Interviewer: The target is S-adenosylmethionine decarboxylase from Candidatus Saccharibacteria: MQMEQVQALIFTIRQADTTRLDDLAYAEKTVHTLAELAGLHALESVSHQFSPQGVSVSLLLAESHATIHTWPESRGAYLSIATCRPLSEDTIETLRQAIADAFYTNTITIESAIL

The starting nanobody, numbered sequentially along its chain, is: EVQLVESGGGLVQPGGSLRLSCAASDYTFSTNIMGWYRQAPGKGREFVAAINRGGSTTYADSVKGRFTISRDNSKNTVYLQMNSLRAEDTAVYYCAAYNFGRYADIYWGQGTQVTVSS

A model of the two together, with the target as the first chain:
């Protein structure tokens, strides 16, 4: 068994809806749904609602993880996915569209690396 | 709220083909991301394919090259063309609509059985 390649993806989300960014339950469901859309299987999650605002969600996947951390005060968030099976360009675009729908923004930049 | 009705399942020999259809009852279908999942006996539900509203597709590795997802927004229908079927493709296939409304969620159809046996 060889060590797997890892793809690291970061979606930088800006100009997003602040109510959705500050909603812990919504953020948690959104990360879970994004993982399913990418064909990744969720095992467990931990999440935290910060004071006065902002949320973090970490989702443990079978061979990887996905996280979101939000800053409603800046209307922004970072969503990261690490996976042992690199996602296709088409899958990444589908995730971008889902994120845009989830947070009411088209201001999303994507950085990807194969490690 | 979208209602999803799958059709097209059945019994087929290895190497055969089937085309699954999923009709959606909600006009918002054309703006949604749609997908197919499957569940074999004794296993968890697994992702098969997805298509976004612009037509970009993604596939599980196990079906890539053999299955094709497509959509016809004028008919509110998503399709899964399954070619070169194998015994391991035997499962209940579920249509999925990804909803990012007030509660991010996935709407599921009732499923259609696909059985591949010699």
């Amino acid at each position: 068994m060889q060590m797997e390649q890892v793809q690291a993806l970061i979606f930088t989300i800006r100009q997003a809806d602040t109510t959705r960014l500050d909603d812990l339950a919504y953020a948690e469901k959104t990360v879970h749904t994004l993982a399913e859309l990418a064909g990744l299987h969720a095992l467990e999650s931990v999440s935290h609602q910060f004071s006065p605002q902002g949320v973090s969600v970490s989702l443990l996947l079978a061979e990887s993880h996905a996280t979101i951390h939000t800053w409603p005060e800046s209307r922004g968030a970072y969503l990261s996915i690490a996976t042992c099976r690199p996602l296709s360009e088409d899958t990444i675009e589908t995730l971008r569209q889902a994120i845009a729908d989830a947070f009411y923004t088209n201001t999303i930049t994507i950085e990807s690396a194969i490690l | 709220e979208v209602q999803l009705v799958e059709s097209g399942g059945g019994l087929v020999q290895p190497g055969g083909s089937l085309r699954l259809s999923c009709a959606a009852s909600d006009y918002t279908f054309s703006t949604n991301i749609m997908g197919w999942y499957r569940q074999a006996p004794g296993k968890g539900r697994e992702f098969v394919a997805a298509i976004n509203r612009g037509g970009s597709t993604t596939y599980a590795d196990s079906v890539k090259g053999r299955f094709t997802i497509s959509r016809d927004n004028s008919k509110n229908t998503v399709y899964l063309q399954m070619n070169s079927l194998r015994a391991e493709d035997t499962a209940v296939y579920y249509c999925a609509a990804y909803n990012f409304g007030r509660y991010a969620d996935i709407y599921w159809g009732q499923g259609t059985q696909v059985t591949v046996s010699s």

All structures and effects here are computed predictions, with no binding measurements behind them.

What happens with Phe100Ile and Ala104Asn in the binder's CDR3?

Designer: The modelled interaction gets much weaker. Phe100 originally rests against target Thr33, Ala98, Asp101 and Ala102, and Ala104 against target Tyr26, Lys29 and Thr30. This candidate has no reliable placement, so losing the aromatic ring and crowding the alanine's site are only possible causes. The start remains the working design.

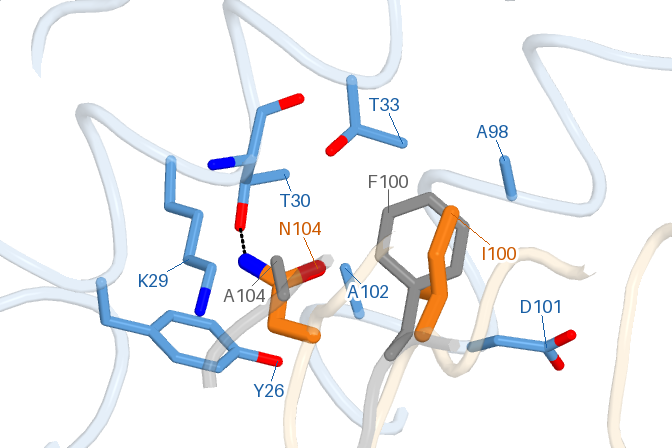
Phe100Ile and Ala104Asn, old side chains gray and new ones orange, with target Tyr26, Lys29, Thr33 and Ala98 in blue. Dashes in these pictures mark polar contacts in a single prediction; the discussion ignores those that don't recur across predictions.

Interviewer: What about Ser56Asp in CDR2 with Tyr103Phe in CDR3?

Designer: The modelled interaction is essentially unchanged, and neither is kept. Asp56 touches target Asp90 as serine does, with no evident net penalty for bringing negative charge near target Asp90 and Glu93. Either ring at binder position 103 only grazes target Tyr26 and Lys29.

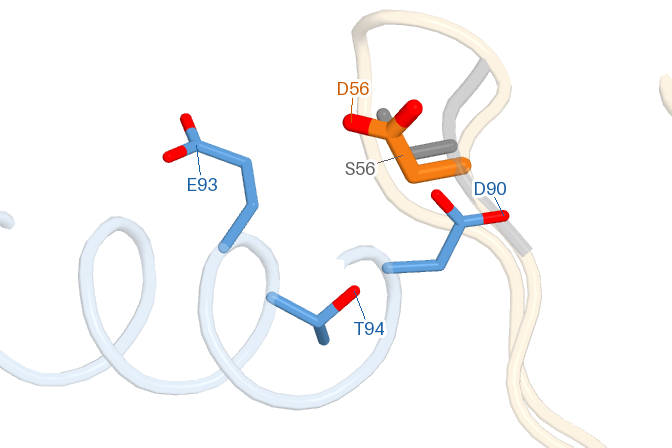
Ser56Asp with target Asp90, Glu93 and Thr94.

Interviewer: And Arg53Gln in CDR2 with Asp105Asn in CDR3?

Designer: That pair greatly weakens the modelled interaction. Arg53 forms a salt bridge with target Asp101 and contacts target Gln97, whereas Asp105 has no steady partner at this stage. Neutral glutamine cannot make that bridge, which may explain why no dependable complex emerges, but neither substitution is isolated.

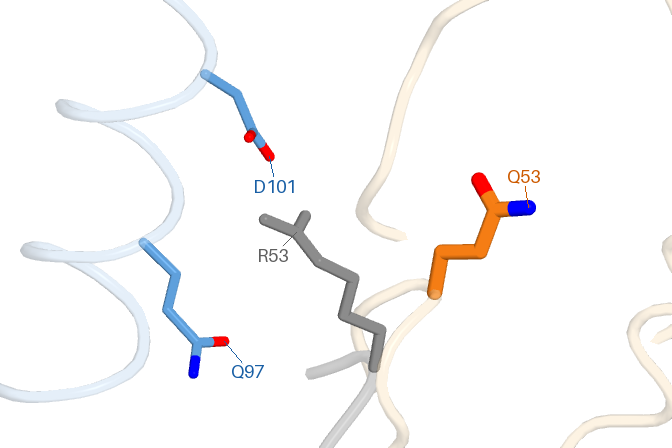
Arg53Gln with target Gln97 and Asp101.

Interviewer: How do Ser56Thr and Thr58Ser, both in CDR2, fare?

Designer: The modelled interaction becomes far weaker. Ser56 lies against target Asp90, and Thr58 touches and hydrogen-bonds to target Thr91. Both substitutions preserve a hydroxyl, merely adding or removing a methyl group, yet the binder's placement becomes uncertain. The contacts don't explain so large an effect.

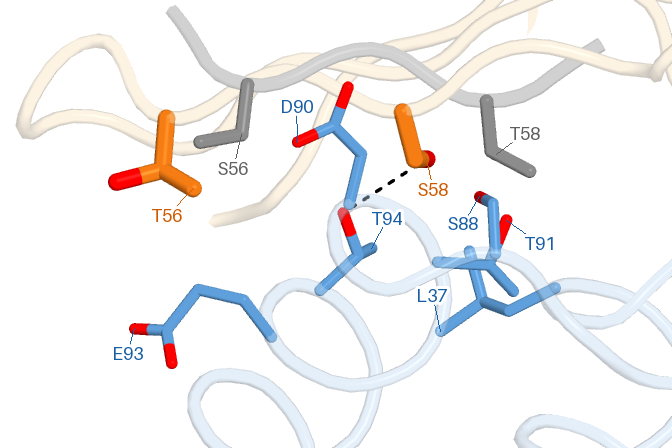
Ser56Thr and Thr58Ser with target Asp90, Thr91 and Thr94.

Interviewer: What do Tyr98Ile and Ala104Thr do in CDR3?

Designer: They make the modelled interaction weaker. Ile98 keeps tyrosine's contact with target Leu37 and adds target Thr33. Thr104 hydrogen-bonds to target Thr30 but gives up alanine's contact with target Tyr26. CDR2 shifts too: Asn52 loses its hydrogen bond to target Thr94, Thr58 switches its bond from target Thr91 to Thr94, and Arg53 stops packing against target Gln97. These losses may outweigh the gains.

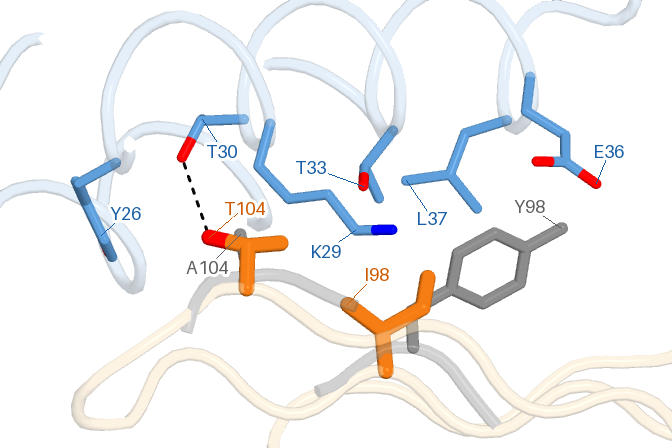
Tyr98Ile and Ala104Thr with target Tyr26, Thr30, Thr33 and Leu37.

Interviewer: Suppose Tyr98Lys comes with Gly54Thr in CDR2?

Designer: Then the modelled interaction is much weaker, with no trustworthy arrangement of the chains. Gly54 only brushes target Gln97, while Tyr98 leans on target Leu37. A charge beside that leucine could be costly, as could a branched residue in place of flexible glycine.

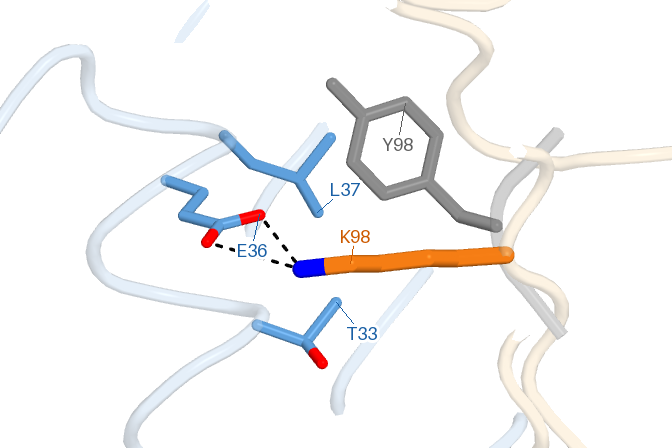
Tyr98Lys with target Thr33, Glu36 and Leu37.

Interviewer: What comes of Gly101Ala, Asp105Thr and Ile106Thr in CDR3?

Designer: The modelled interaction holds about level, so the working design stays. Ala101 retains glycine's backbone hydrogen bond to target Arg20 and adds one to target Tyr104, while binder Tyr103 settles against target Tyr26. However, Thr106 largely loses isoleucine's packing against target Thr33 and Glu36. Position 105 still lacks a steady partner. Gains and losses may cancel.

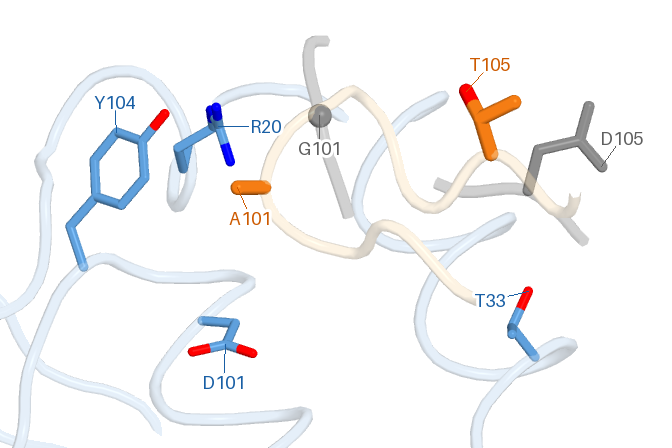
Gly101Ala and Asp105Thr with target Arg20, Thr33, Asp101 and Tyr104.

Interviewer: And a candidate combining Gly54Lys, Thr58Asp and Ile106Leu?

Designer: Its modelled interaction is far weaker, and no clear binding position emerges. Aspartate replaces the hydroxyl that bonds to target Thr91, lysine adds bulk and charge near target Gln97, and leucine reshapes the side chain meeting target Thr33 and Glu36. Any of these could be responsible.

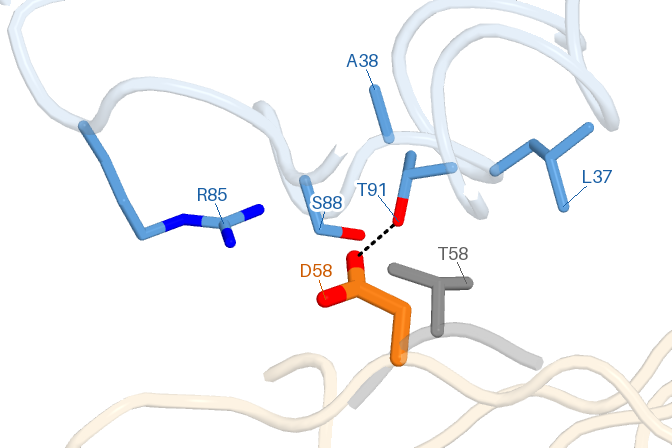
Thr58Asp with target Leu37, Arg85, Ser88 and Thr91.

Interviewer: What if Ser56Thr is paired with Gly101Ile?

Designer: The modelled interaction gets stronger, and both enter the working design. Thr56 still meets target Asp90. Binder Ile101 keeps the backbone bond to target Arg20, adds one to target Tyr104 and packs against target Asp101, plausibly using surface that glycine leaves uncovered.

Elsewhere, binder Arg102 gains a backbone bond to target Arg20, and Thr58 reaches target Asp90. The gain comes despite losing the hydrogen bonds from binder Asn52 and Thr58, and framework Asp61's salt bridge to target Arg85.

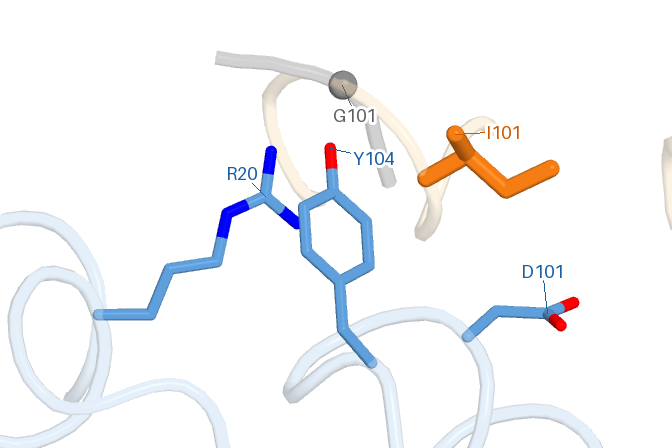
Gly101Ile with target Arg20, Asp101 and Tyr104.

Interviewer: From there, what about Ile33Val in CDR1 with Ile106Trp?

Designer: The modelled interaction weakens sharply, and the pair is dropped. Binder Ile33 contacts target Leu37, Thr94 and Ala98, while Ile106 lies along target Thr33 and Glu36. Valine may fall short, or tryptophan may be too large against the helix, but there is no reliable complex to distinguish these.

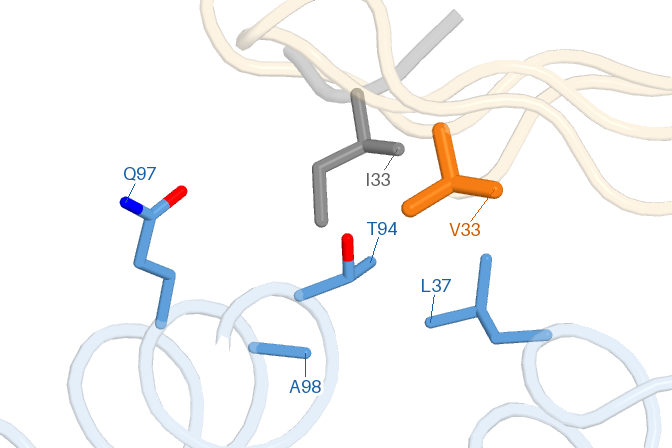
Ile33Val with target Leu37, Thr94, Gln97 and Ala98.

Interviewer: How does the binder respond to Gly54Ala, Phe100Leu and Tyr103Gly?

Designer: With a much weaker modelled interaction and an uncertain placement. In the working design, Phe100 nestles among target Thr33, Leu34, Leu37, Ala98 and Ala102, whereas Gly54 and Tyr103 only skim the target. Leucine may fill that largely nonpolar patch less well, though removing one glycine and introducing another could also reshape the loops.

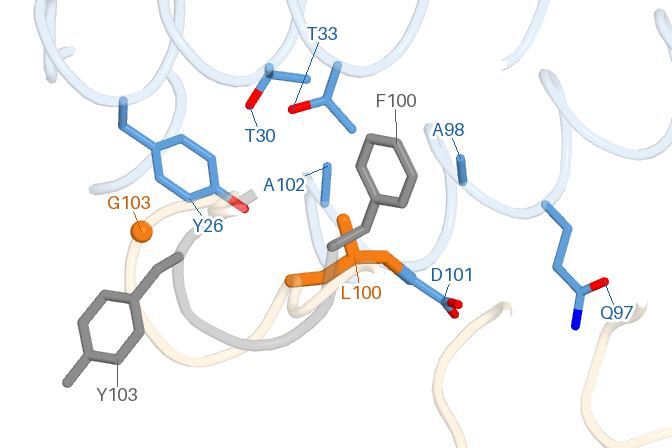
Phe100Leu and Tyr103Gly with target Tyr26, Thr33, Ala98 and Ala102.

Interviewer: What happens with Thr58Ser and Ala104Pro?

Designer: A stronger modelled interaction results, and both are carried forward. Ser58 keeps contact with target Thr91 but leaves target Asp90. Pro104 preserves alanine's contacts with target Lys29, Thr30 and Thr33 and adds target Tyr26, while binder Asn52 gains packing against target Thr94. Proline's compact ring may suit the helix surface and steady the loop.

Thr56 and Ser58, unfavorable together earlier, now coexist, so their effect appears to depend on the surrounding sequence.

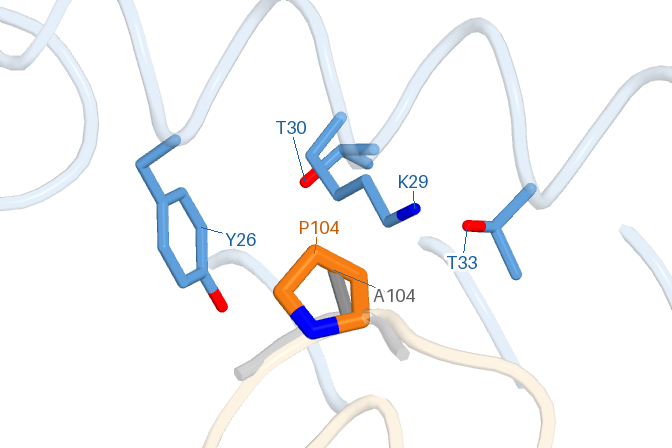
Ala104Pro with target Tyr26, Lys29, Thr30 and Thr33.

Interviewer: And Gly54Thr with Ile106Asn?

Designer: These leave the modelled interaction far weaker, without a convincing docking position. Asparagine puts a polar amide where isoleucine packs against target Thr33 and Glu36. Polarity alone is a doubtful explanation, since an earlier candidate tolerates Thr106. Replacing glycine with threonine near target Gln97 could also strain CDR2.

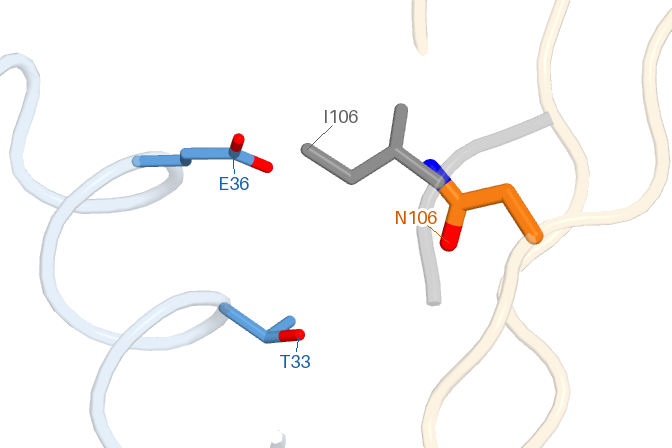
Ile106Asn with target Thr33 and Glu36.

Interviewer: What about Asn32Tyr in CDR1 and Asn99Asp in CDR3?

Designer: They strengthen the modelled interaction and join the working design. Neither position has a lasting target contact before or after, and binder Phe100 loses a backbone hydrogen bond to target Tyr26. The contacts don't account for the gain, and an effect on loop shape is only a guess.

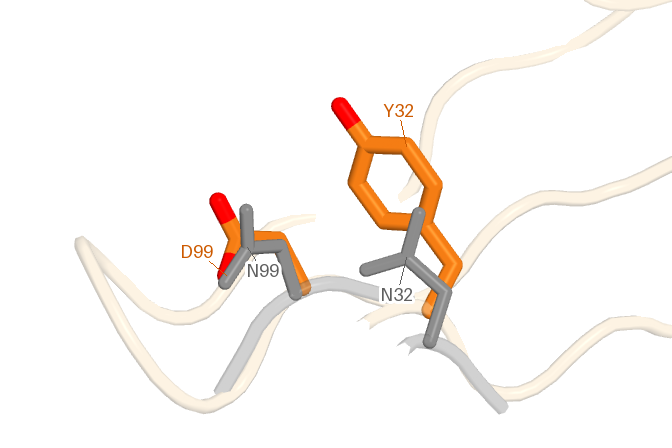
Asn32Tyr and Asn99Asp, with no target residue near enough to be drawn.

Interviewer: What follows from Asn52Ser and Gly54Ser in CDR2, plus Tyr98Ile?

Designer: The modelled interaction grows stronger, so all three are kept. Yet contacts thin out. Ser52 only grazes target Thr94 and Gln97, where asparagine packs, and Ile98 trades tyrosine's packing against target Leu37 for light touches there and at target Thr33. Ser54, like glycine, just brushes target Gln97.

Binder Ile33 also loses target Thr94 and Ala98, and Arg53 its backbone bond to target Gln97. None of this explains the improvement.

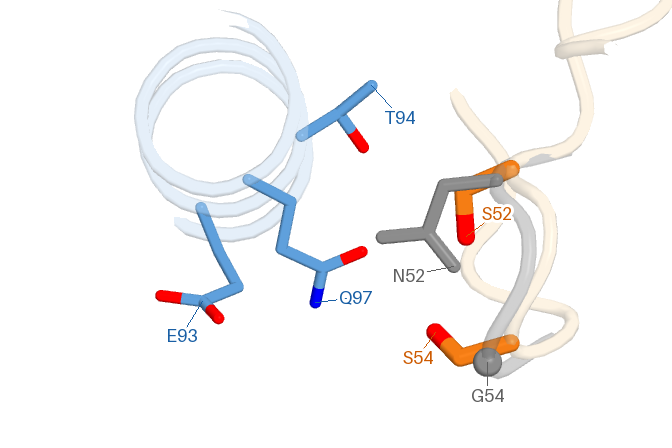
Asn52Ser and Gly54Ser with target Glu93, Thr94 and Gln97.

Interviewer: How do Tyr103Glu and Pro104Trp compare?

Designer: The modelled interaction is much weaker, so neither stays. By now, Tyr103 rests on target Tyr26 and Lys29, and Pro104 meets both of those and target Thr30. Glutamate could pair with the lysine but sacrifices the ring, and tryptophan may overfill the site. No dependable structure emerges to separate these effects.

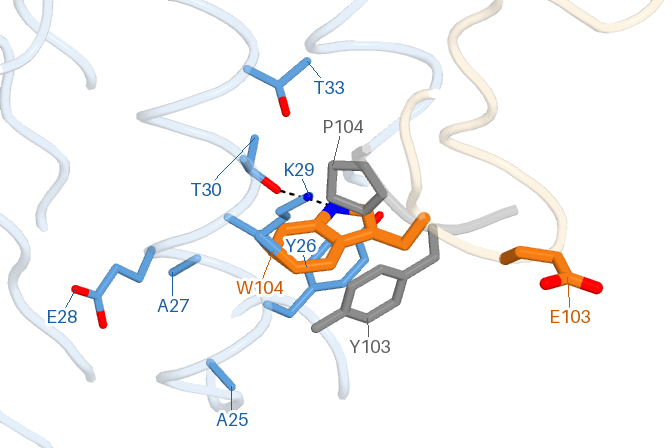
Tyr103Glu and Pro104Trp with target Tyr26, Lys29, Thr30 and Thr33.

Interviewer: And Asp105Pro with Ile106Phe?

Designer: That candidate's modelled interaction weakens greatly, and its placement is unresolved. In the working design, Asp105 now touches target Lys29 and forms a salt bridge with it. Proline removes that charge and restricts the backbone, while phenylalanine may fit target Thr33 and Glu36 less well than isoleucine. Either could matter.

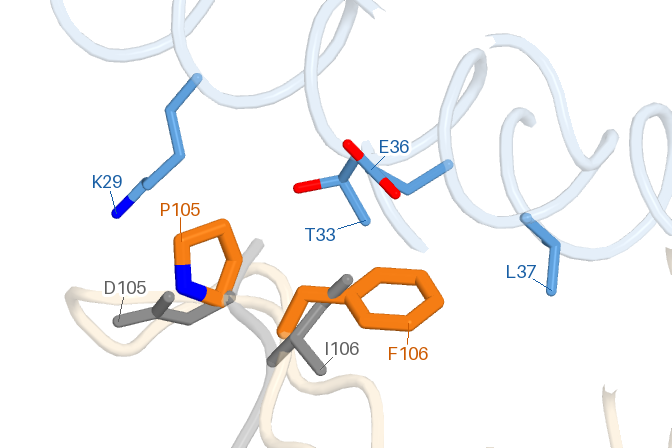
Asp105Pro and Ile106Phe with target Lys29, Thr33, Glu36 and Leu37.

Interviewer: Which design comes out best overall?

Designer: The working design carrying Asn32Tyr, Asn52Ser, Gly54Ser, Ser56Thr, Thr58Ser, Tyr98Ile, Asn99Asp, Gly101Ile and Ala104Pro. Its modelled interaction is far stronger than the start's, and its interface is confidently predicted.

Its sequence is: EVQLVESGGGLVQPGGSLRLSCAASDYTFSTYIMGWYRQAPGKGREFVAAISRSGTTSYADSVKGRFTISRDNSKNTVYLQMNSLRAEDTAVYYCAAIDFIRYPDIYWGQGTQVTVSS

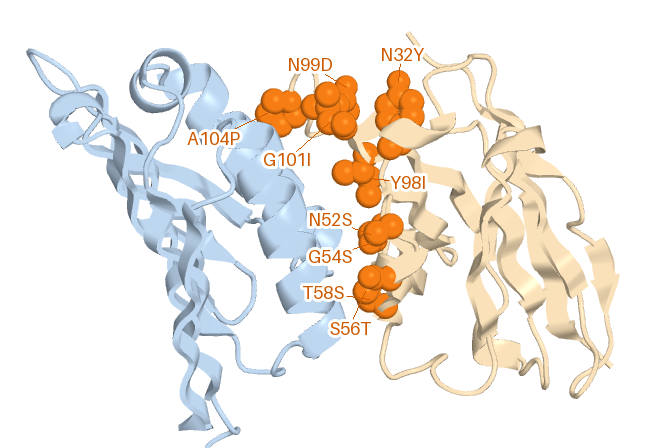
The whole final complex, target pale blue and binder pale orange, with side chains that differ from the start as orange spheres.

Interviewer: So what does this target want from a binder?

Designer: The predictions favor a CDR3 fitted closely to the target's helices. That means aromatic Phe100 against target Thr33, Leu34, Leu37 and Ala98, with isoleucines at 101 against target Asp101 and at 106 against target Thr33 and Glu36. A ring at binder position 103 and a compact proline at 104 cover target Tyr26 and Lys29.

They also favor two salt bridges, from binder Arg53 to target Asp101 and from binder Asp105 to target Lys29. Small hydroxyl-bearing residues at 56 and 58 meet target Asp90 and Thr91, and binder Ile33 covers target Leu37. Framework Tyr37 bonds to the backbone of target Glu36 and Phe47 touches target Gly39, though neither is varied.

The predictions disfavor candidates that lose the ring at 100 or the charge at 53, shorten Ile33, put lysine at 98, or place large aromatics at 104 or 106. Those substitutions all come with others, so each warning is provisional. Tyr98Ile and Thr58Ser each appear in both weaker and stronger modelled interactions, so a substitution is best judged together with the sequence around it.